A binder for this site on fluoroacetyl-CoA thioesterase from Eubacteriales must reconcile two kinds of surface. A β-strand presents backbone groups that need well-aligned hydrogen bonds, while the helix beside it mixes nonpolar side chains with glutamates, whose charges are costly to take out of water.

Target sequence: MLKTGIKGFRELMVTGENTASALGSGRLCVLATPALAGLVERTCWESVEPLLEEGETTVGTALAIKHLAPTPVGMKVWCESRLVQADGRRMVFQAEVFDESGKIGEGEHERFLVRAERFQQKADAKGNLQQGKEQEING

Starting sequence of the 73-residue minibinder: QSAARWKRLSMRDPEGRRALRLVQEQFGVSFDEEDIEDVILYRMGPTEFALAIVFKNGDINTYPFRDPDARRQ

Here is the predicted structure of the unmutated complex.
Amino acid sequence: MLKTGIKGFRELMVTGENTASALGSGRLCVLATPALAGLVERTCWESVEPLLEEGETTVGTALAIKHLAPTPVGMKVWCESRLVQADGRRMVFQAEVFDESGKIGEGEHERFLVRAERFQQKADAKGNLQQGKEQEING
Amino acid sequence: QSAARWKRLSMRDPEGRRALRLVQEQFGVSFDEEDIEDVILYRMGPTEFALAIVFKNGDINTYPFRDPDARRQ
């Protein structure tokens, strides 16, 4: 199902809640770089999610962003992604981000196909310290 | 454990056509339905969806969209 060339699209309104000052990534009221990164990641994983088999999802493993221009509160930005490599369970995306004045960012993003429940259980096992169940029985 | 979160729909299906219309309105884009093989409608949340448009030439474009009336069904 997954093949190179799949495209994703997503918009984001710059608000008081996703500025650098709001997210702690700077003190100016412009779109935060971490919000730009989040937009890129969301665009990428949502672009392929409908095409996966039941019980599958993807997890992000790398994200490289260039934030090329600022965008003020009240403007829309939008992201366009493309799946450029699909190699076994590994996927690589390229993305561009724009506002009405032009290109404001670009990204490269890597994801891996996983079994959702199994992956979640494995992650939870790190926090589920079974050592408490092997303690002495004083019951 | 939940039911499948997606449906594959032809352009004859009113639900597929409605989803396509919402995407076109929300993104200001226009697609020729004759170029579309089918669409995959995927539910992200109560009123949030993704539409993967599968074109006859093999291209696939995925758009998110909102349907505020979806919860009222």

All structures here are models, and every verdict on binding is a prediction drawn from them, not a measurement.

At the start, the binder's fourth strand pairs with the target's strand at K7 and F9, and its second strand lies against the target's helix at E49 and P50. Each mutant is made from the running best, initially this design, and compared with it.

The first mutant is G58→W, in the binder's fourth strand, where the glycine makes a backbone hydrogen bond to target K3. The binder with G58→W is predicted to underperform the running best by a wide margin. It can no longer be placed reliably on the target. The position may need glycine's small size or its unusual freedom of backbone angles.

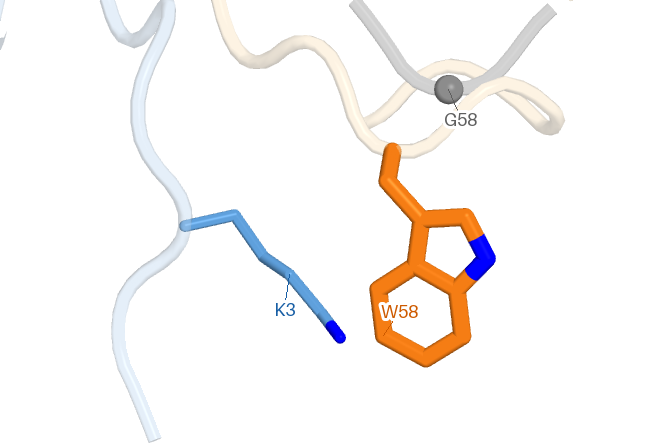
G58→W near target K3, with the old residue in gray, the new side chain in orange and the target in blue. Only one of the repeated predictions is pictured each time, with dashes for its possible hydrogen bonds; a bond that most other predictions lack is treated as absent in the text.

On the same strand, I60→M replaces a residue that rests on target I6 and L51 and pairs its backbone with target K7. The computed effect on binding is strongly negative, and no dependable pose emerges. Methionine is also nonpolar, so the likely loss is isoleucine's β-branching, which favors a strand and gives a compact shape.

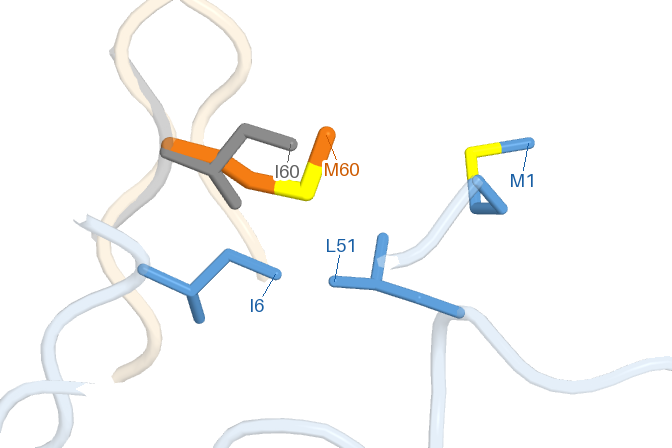
I60→M, laid onto the earlier design's pose, with target M1, I6 and L51.

I60→F puts an aromatic ring in place of the same isoleucine, between target I6 and L51. This variant is dropped, with far worse predicted binding. Its position on the target is uncertain, perhaps because the ring cannot fit without prying the paired strands apart.

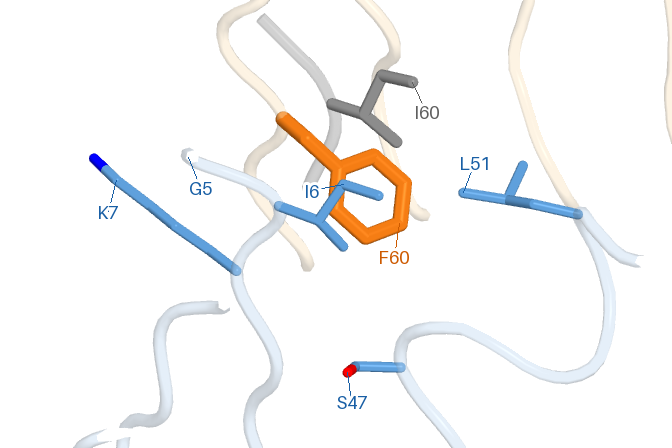
I60→F with target G5, I6, K7, S47 and L51.

Y63→Q alters a fourth-strand tyrosine that lies against target F9. Were the binder to take it on, the expected result would be a large loss of binding. Glutamine still touches F9, but binder F27, M44 and N61 lose contact with target R10, W45 and F9, respectively. The aromatic ring probably helps to seat the wider interface.

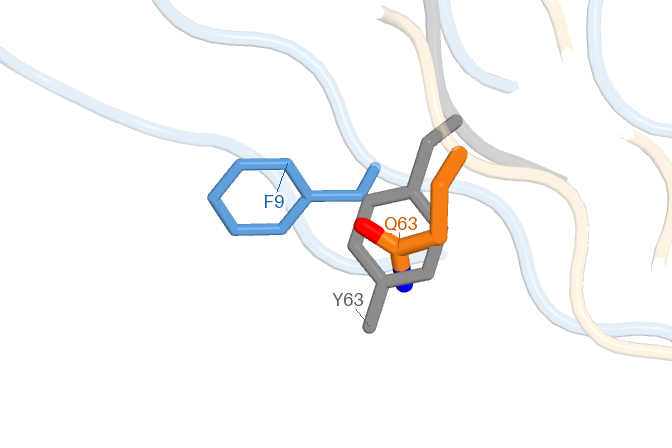
Y63→Q beside target F9.

M44→R introduces a charge in a binder loop, where methionine touches target W45 and E46. In the model, this mutant falls far short of the running best. It has no well-defined bound arrangement, so there are no contacts to explain the loss.

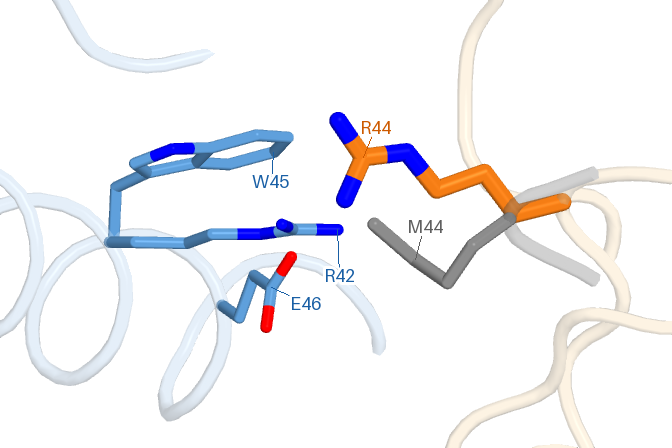
M44→R, laid onto the earlier design's pose, with target R42, W45 and E46.

In the binder's third strand, A50→L enlarges a residue that only grazes target P50. The predicted effect on binding is positive, and the substitution is carried forward. Leucine packs against target E46 and P50, although binder F27 parts from target R10 and binder N61 from target K7. Filling the space over the helix apparently outweighs those losses.

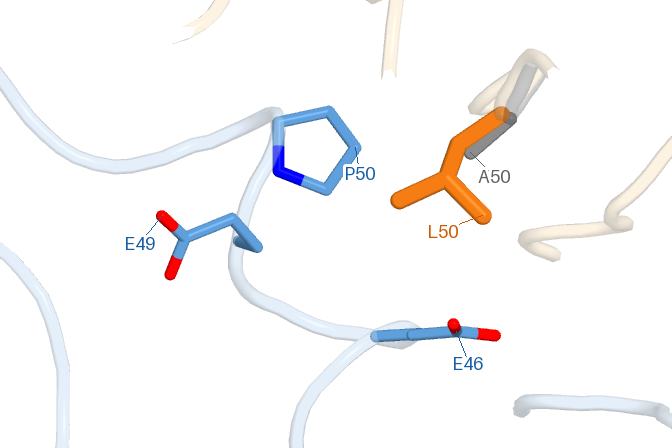
A50→L with target E46, E49 and P50.

With that leucine in place, M44→R is tried again, the methionine now touching only target W45. The variant brings no predicted gain or loss and is set aside. Arginine keeps the W45 contact and forms a salt bridge with target E46, while binder W6 reaches target E54. Repulsion from nearby target R42 may cancel the benefit. The cost of a substitution evidently can depend on the rest of the binder.

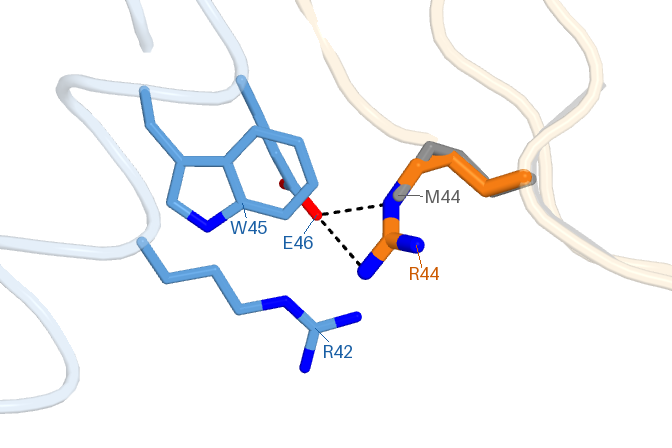
M44→R with target R42, W45 and E46.

I60→F is also repeated in this background, where the isoleucine still sits on target I6 and L51. Adopting it would bring a large loss of predicted binding. Again no reliable complex forms in the model, which suggests a local problem of shape that the added leucine does not relieve.

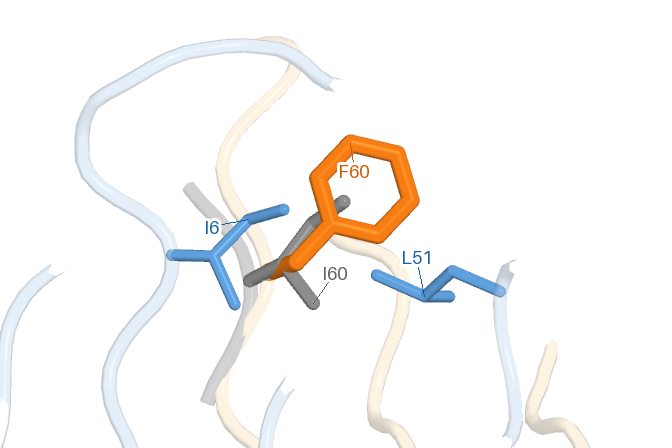
I60→F beside target I6 and L51.

A52→F enlarges a third-strand alanine that lies against target P50. The binder with A52→F is predicted to do far worse than the running best, and its pose is unresolved. Since alanine's methyl group already reaches the proline, a phenyl ring probably collides with the helix.

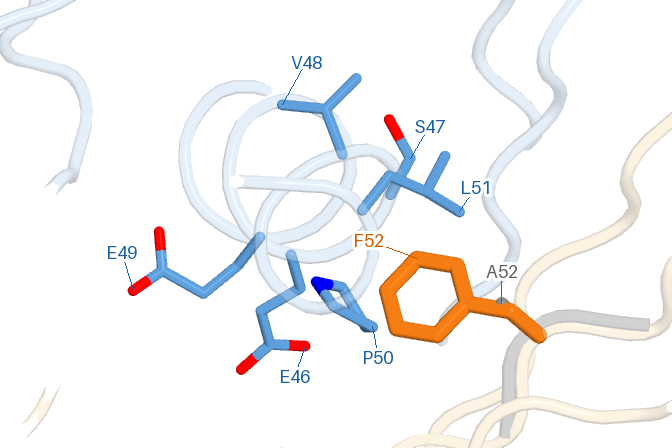
A52→F, laid onto the earlier design's pose, with target residues E46 through L51.

W6→F trims a residue in the binder's first strand that just brushes target L52. The effect on computed binding is neutral, so tryptophan stays. Phenylalanine makes only glancing contact with target L52 and E54, and neither ring seems to contribute much.

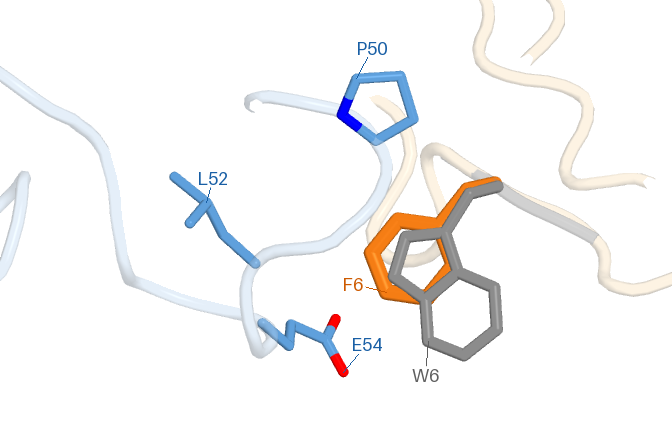
W6→F with target P50, L52 and E54.

P64→E replaces a fourth-strand proline that touches target F9 and R10. The variant comes out level in predicted binding and is not kept. Glutamate, which has the backbone NH that proline lacks, forms a backbone hydrogen bond with F9 and a salt bridge with R10. Binder E48 gains a salt bridge to target R42, and binder F27 and N61 regain target R10 and K7, but binder I40 leaves target P50. That loss and the cost of desolvating charges may offset the new bonds.

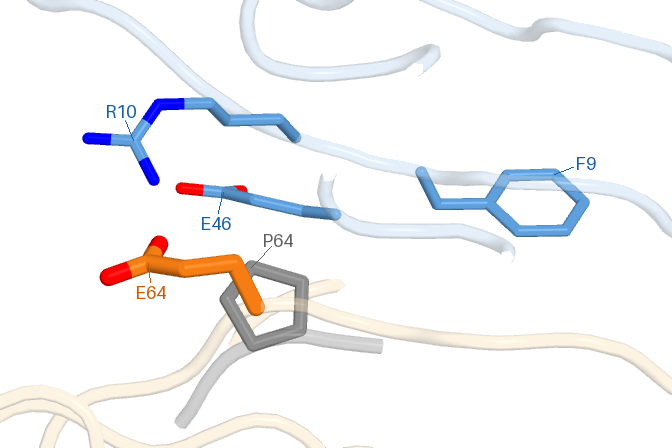
P64→E with target F9, R10 and E46.

In the binder's second strand, Y42→K replaces a tyrosine that hydrogen-bonds to target E49 and lies across both E49 and P50. The expected result is an improvement in binding, and this mutant becomes the running best. Lysine preserves the packing and forms a salt bridge with E49, which binder L50 now touches too. Its methylene chain plausibly stands in for the ring while its charge complements the acidic helix.

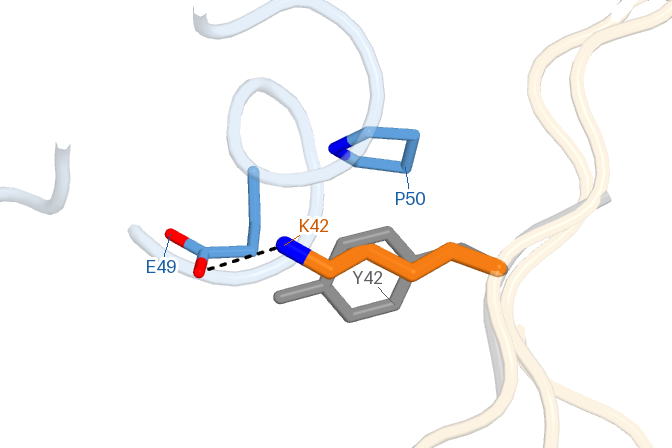
Y42→K beside target E49 and P50.

I40→M changes a neighbor on that strand, also in contact with target P50. The binder with I40→M is predicted to trail the running best badly, and the model cannot settle on a pose. As at binder position 60, flexible methionine may be a poor replacement for a β-branched residue that steadies the strand.

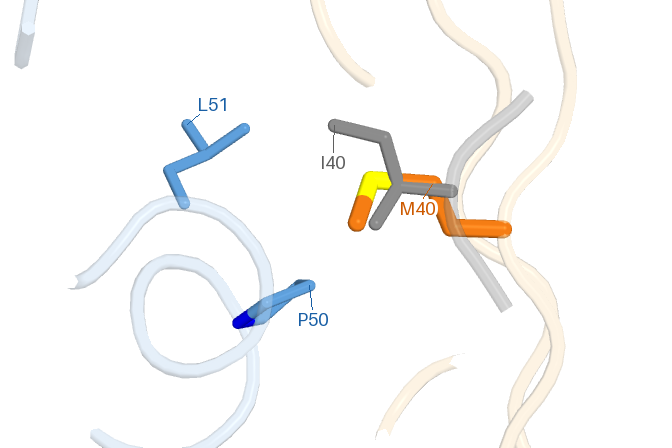
I40→M beside target P50 and L51.

K42→L removes the binder's lysine, which covers target E49 and P50 and pairs with the glutamate's charge. The modeled effect on binding is neutral, and lysine is retained. Leucine packs against both residues, though the salt bridge is gone and binder L50 no longer touches E49. The charge pair thus seems dispensable when nonpolar packing takes its place.

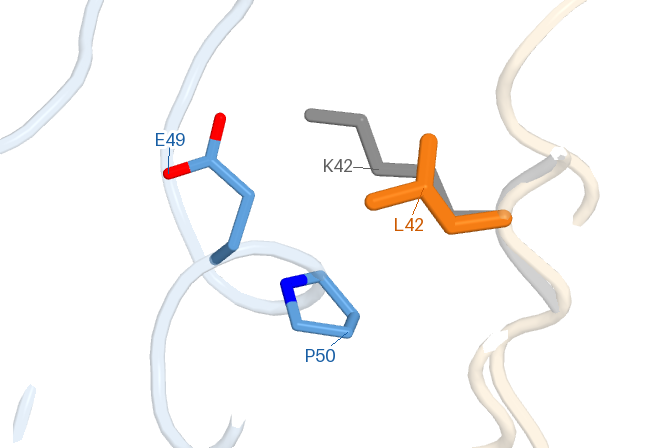
K42→L beside target E49 and P50.

K42→D reverses the charge of the same residue, the salt-bridge partner of target E49. This variant is discarded, as it is predicted to bind far worse. Aspartate touches only target P50. It is probably both too short to cover E49 and repelled by it.

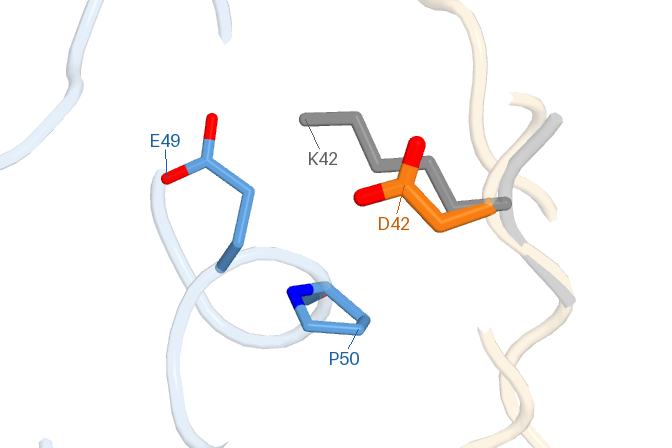
K42→D beside target E49 and P50.

K42→N puts a neutral amide where the lysine spans target E49 and P50. Were the binder to adopt it, predicted binding would weaken. Asparagine also touches only P50, and a new salt bridge from binder R5 to E49 does not make up the difference. The loss is milder than with the similarly sized aspartate, suggesting that lost packing carries one penalty and like charge adds another.

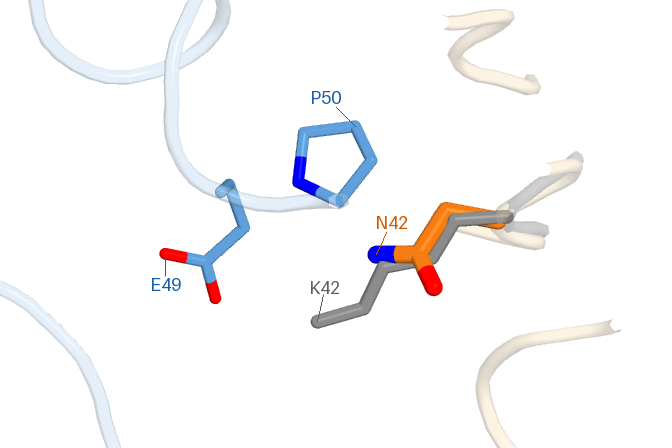
K42→N beside target E49 and P50.

W6→K returns to the binder's first strand, where tryptophan now has no persistent contact with the target. The binder with W6→K is predicted to outbind the running best, and the substitution is kept. Lysine donates hydrogen bonds to the backbone of target P50 and L52. Carbonyl groups at the C-terminal end of a helix lack their usual partners, which likely makes an ammonium group more useful here than either aromatic ring.

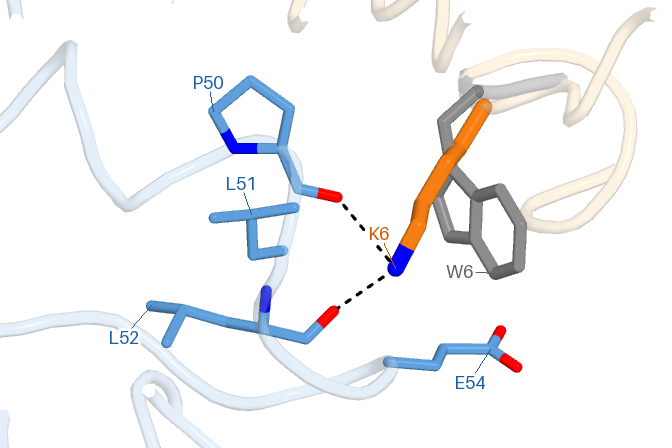
W6→K with target P50, L51, L52 and E54.

T62→V exchanges a hydroxyl for a methyl in the binder's fourth strand. The threonine pairs its backbone with target K7 and F9, touches target S47 and P50, and hydrogen-bonds to the S47 backbone. The predicted effect on binding is neutral, and threonine remains. Valine keeps everything except the bond to S47, so the shared branched shape appears to matter more than the hydroxyl.

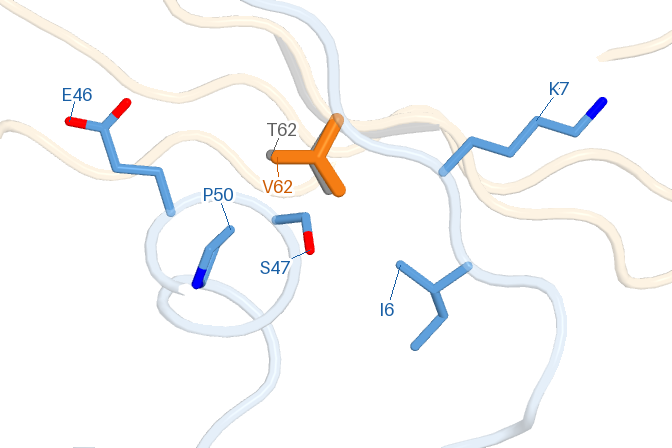
T62→V with target I6, K7, E46, S47 and P50.

I60→V shortens by one carbon the binder side chain that meets target I6 and L51. The variant neither gains nor loses in computed binding, and isoleucine stays. Valine holds both contacts and the backbone bond to target K7. Set beside methionine and phenylalanine, it supports the inference that this position needs a compact, β-branched residue.

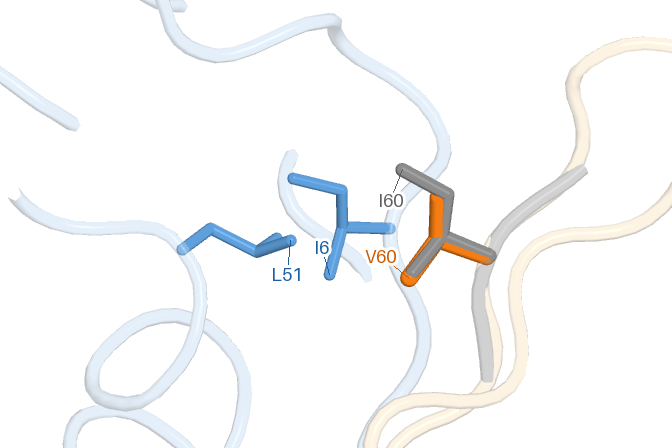
I60→V beside target I6 and L51.

The best design overall carries W6→K/Y42→K/A50→L. It is predicted to bind far better than the starting design, and its interface is modeled with confidence.

Final sequence: QSAARKKRLSMRDPEGRRALRLVQEQFGVSFDEEDIEDVILKRMGPTEFLLAIVFKNGDINTYPFRDPDARRQ

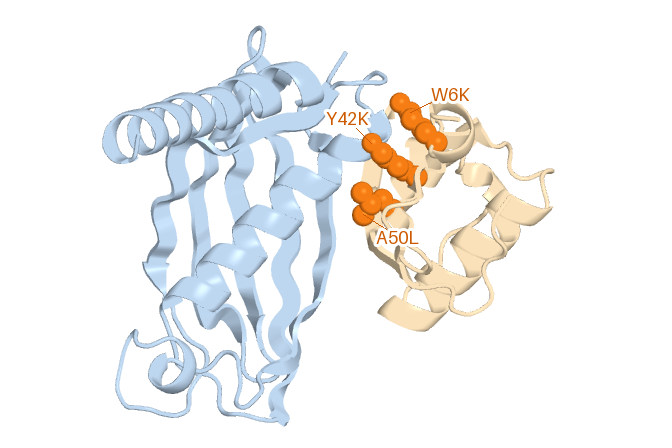
The whole final complex, with the target in pale blue, the binder in pale orange and the side chains that differ from the start as orange spheres.

The predictions favor a binder whose fourth strand pairs closely with target K7 and F9. On that strand they favor glycine over tryptophan at 58, isoleucine or valine at 60, threonine or valine at 62, and an aromatic tyrosine at 63 against target F9. Around target P50 they favor side chains sized to the available space, with isoleucine at binder position 40, leucine at 50 and alanine at 52. Binder position 42 does best with lysine or leucine, either of which covers target E49 and P50, and position 6 with a lysine that reaches the backbone at the end of the helix.

The substitutions to avoid in the binder, by the same predictions, are large rings at 52, 58 or 60, methionine at 40 or 60, glutamine at 63, and a short polar residue at 42, above all an acidic one. Added charges at 44 and 64 bring no predicted gain even when they form salt bridges, so this target appears to reward close fit more reliably than extra charge pairs.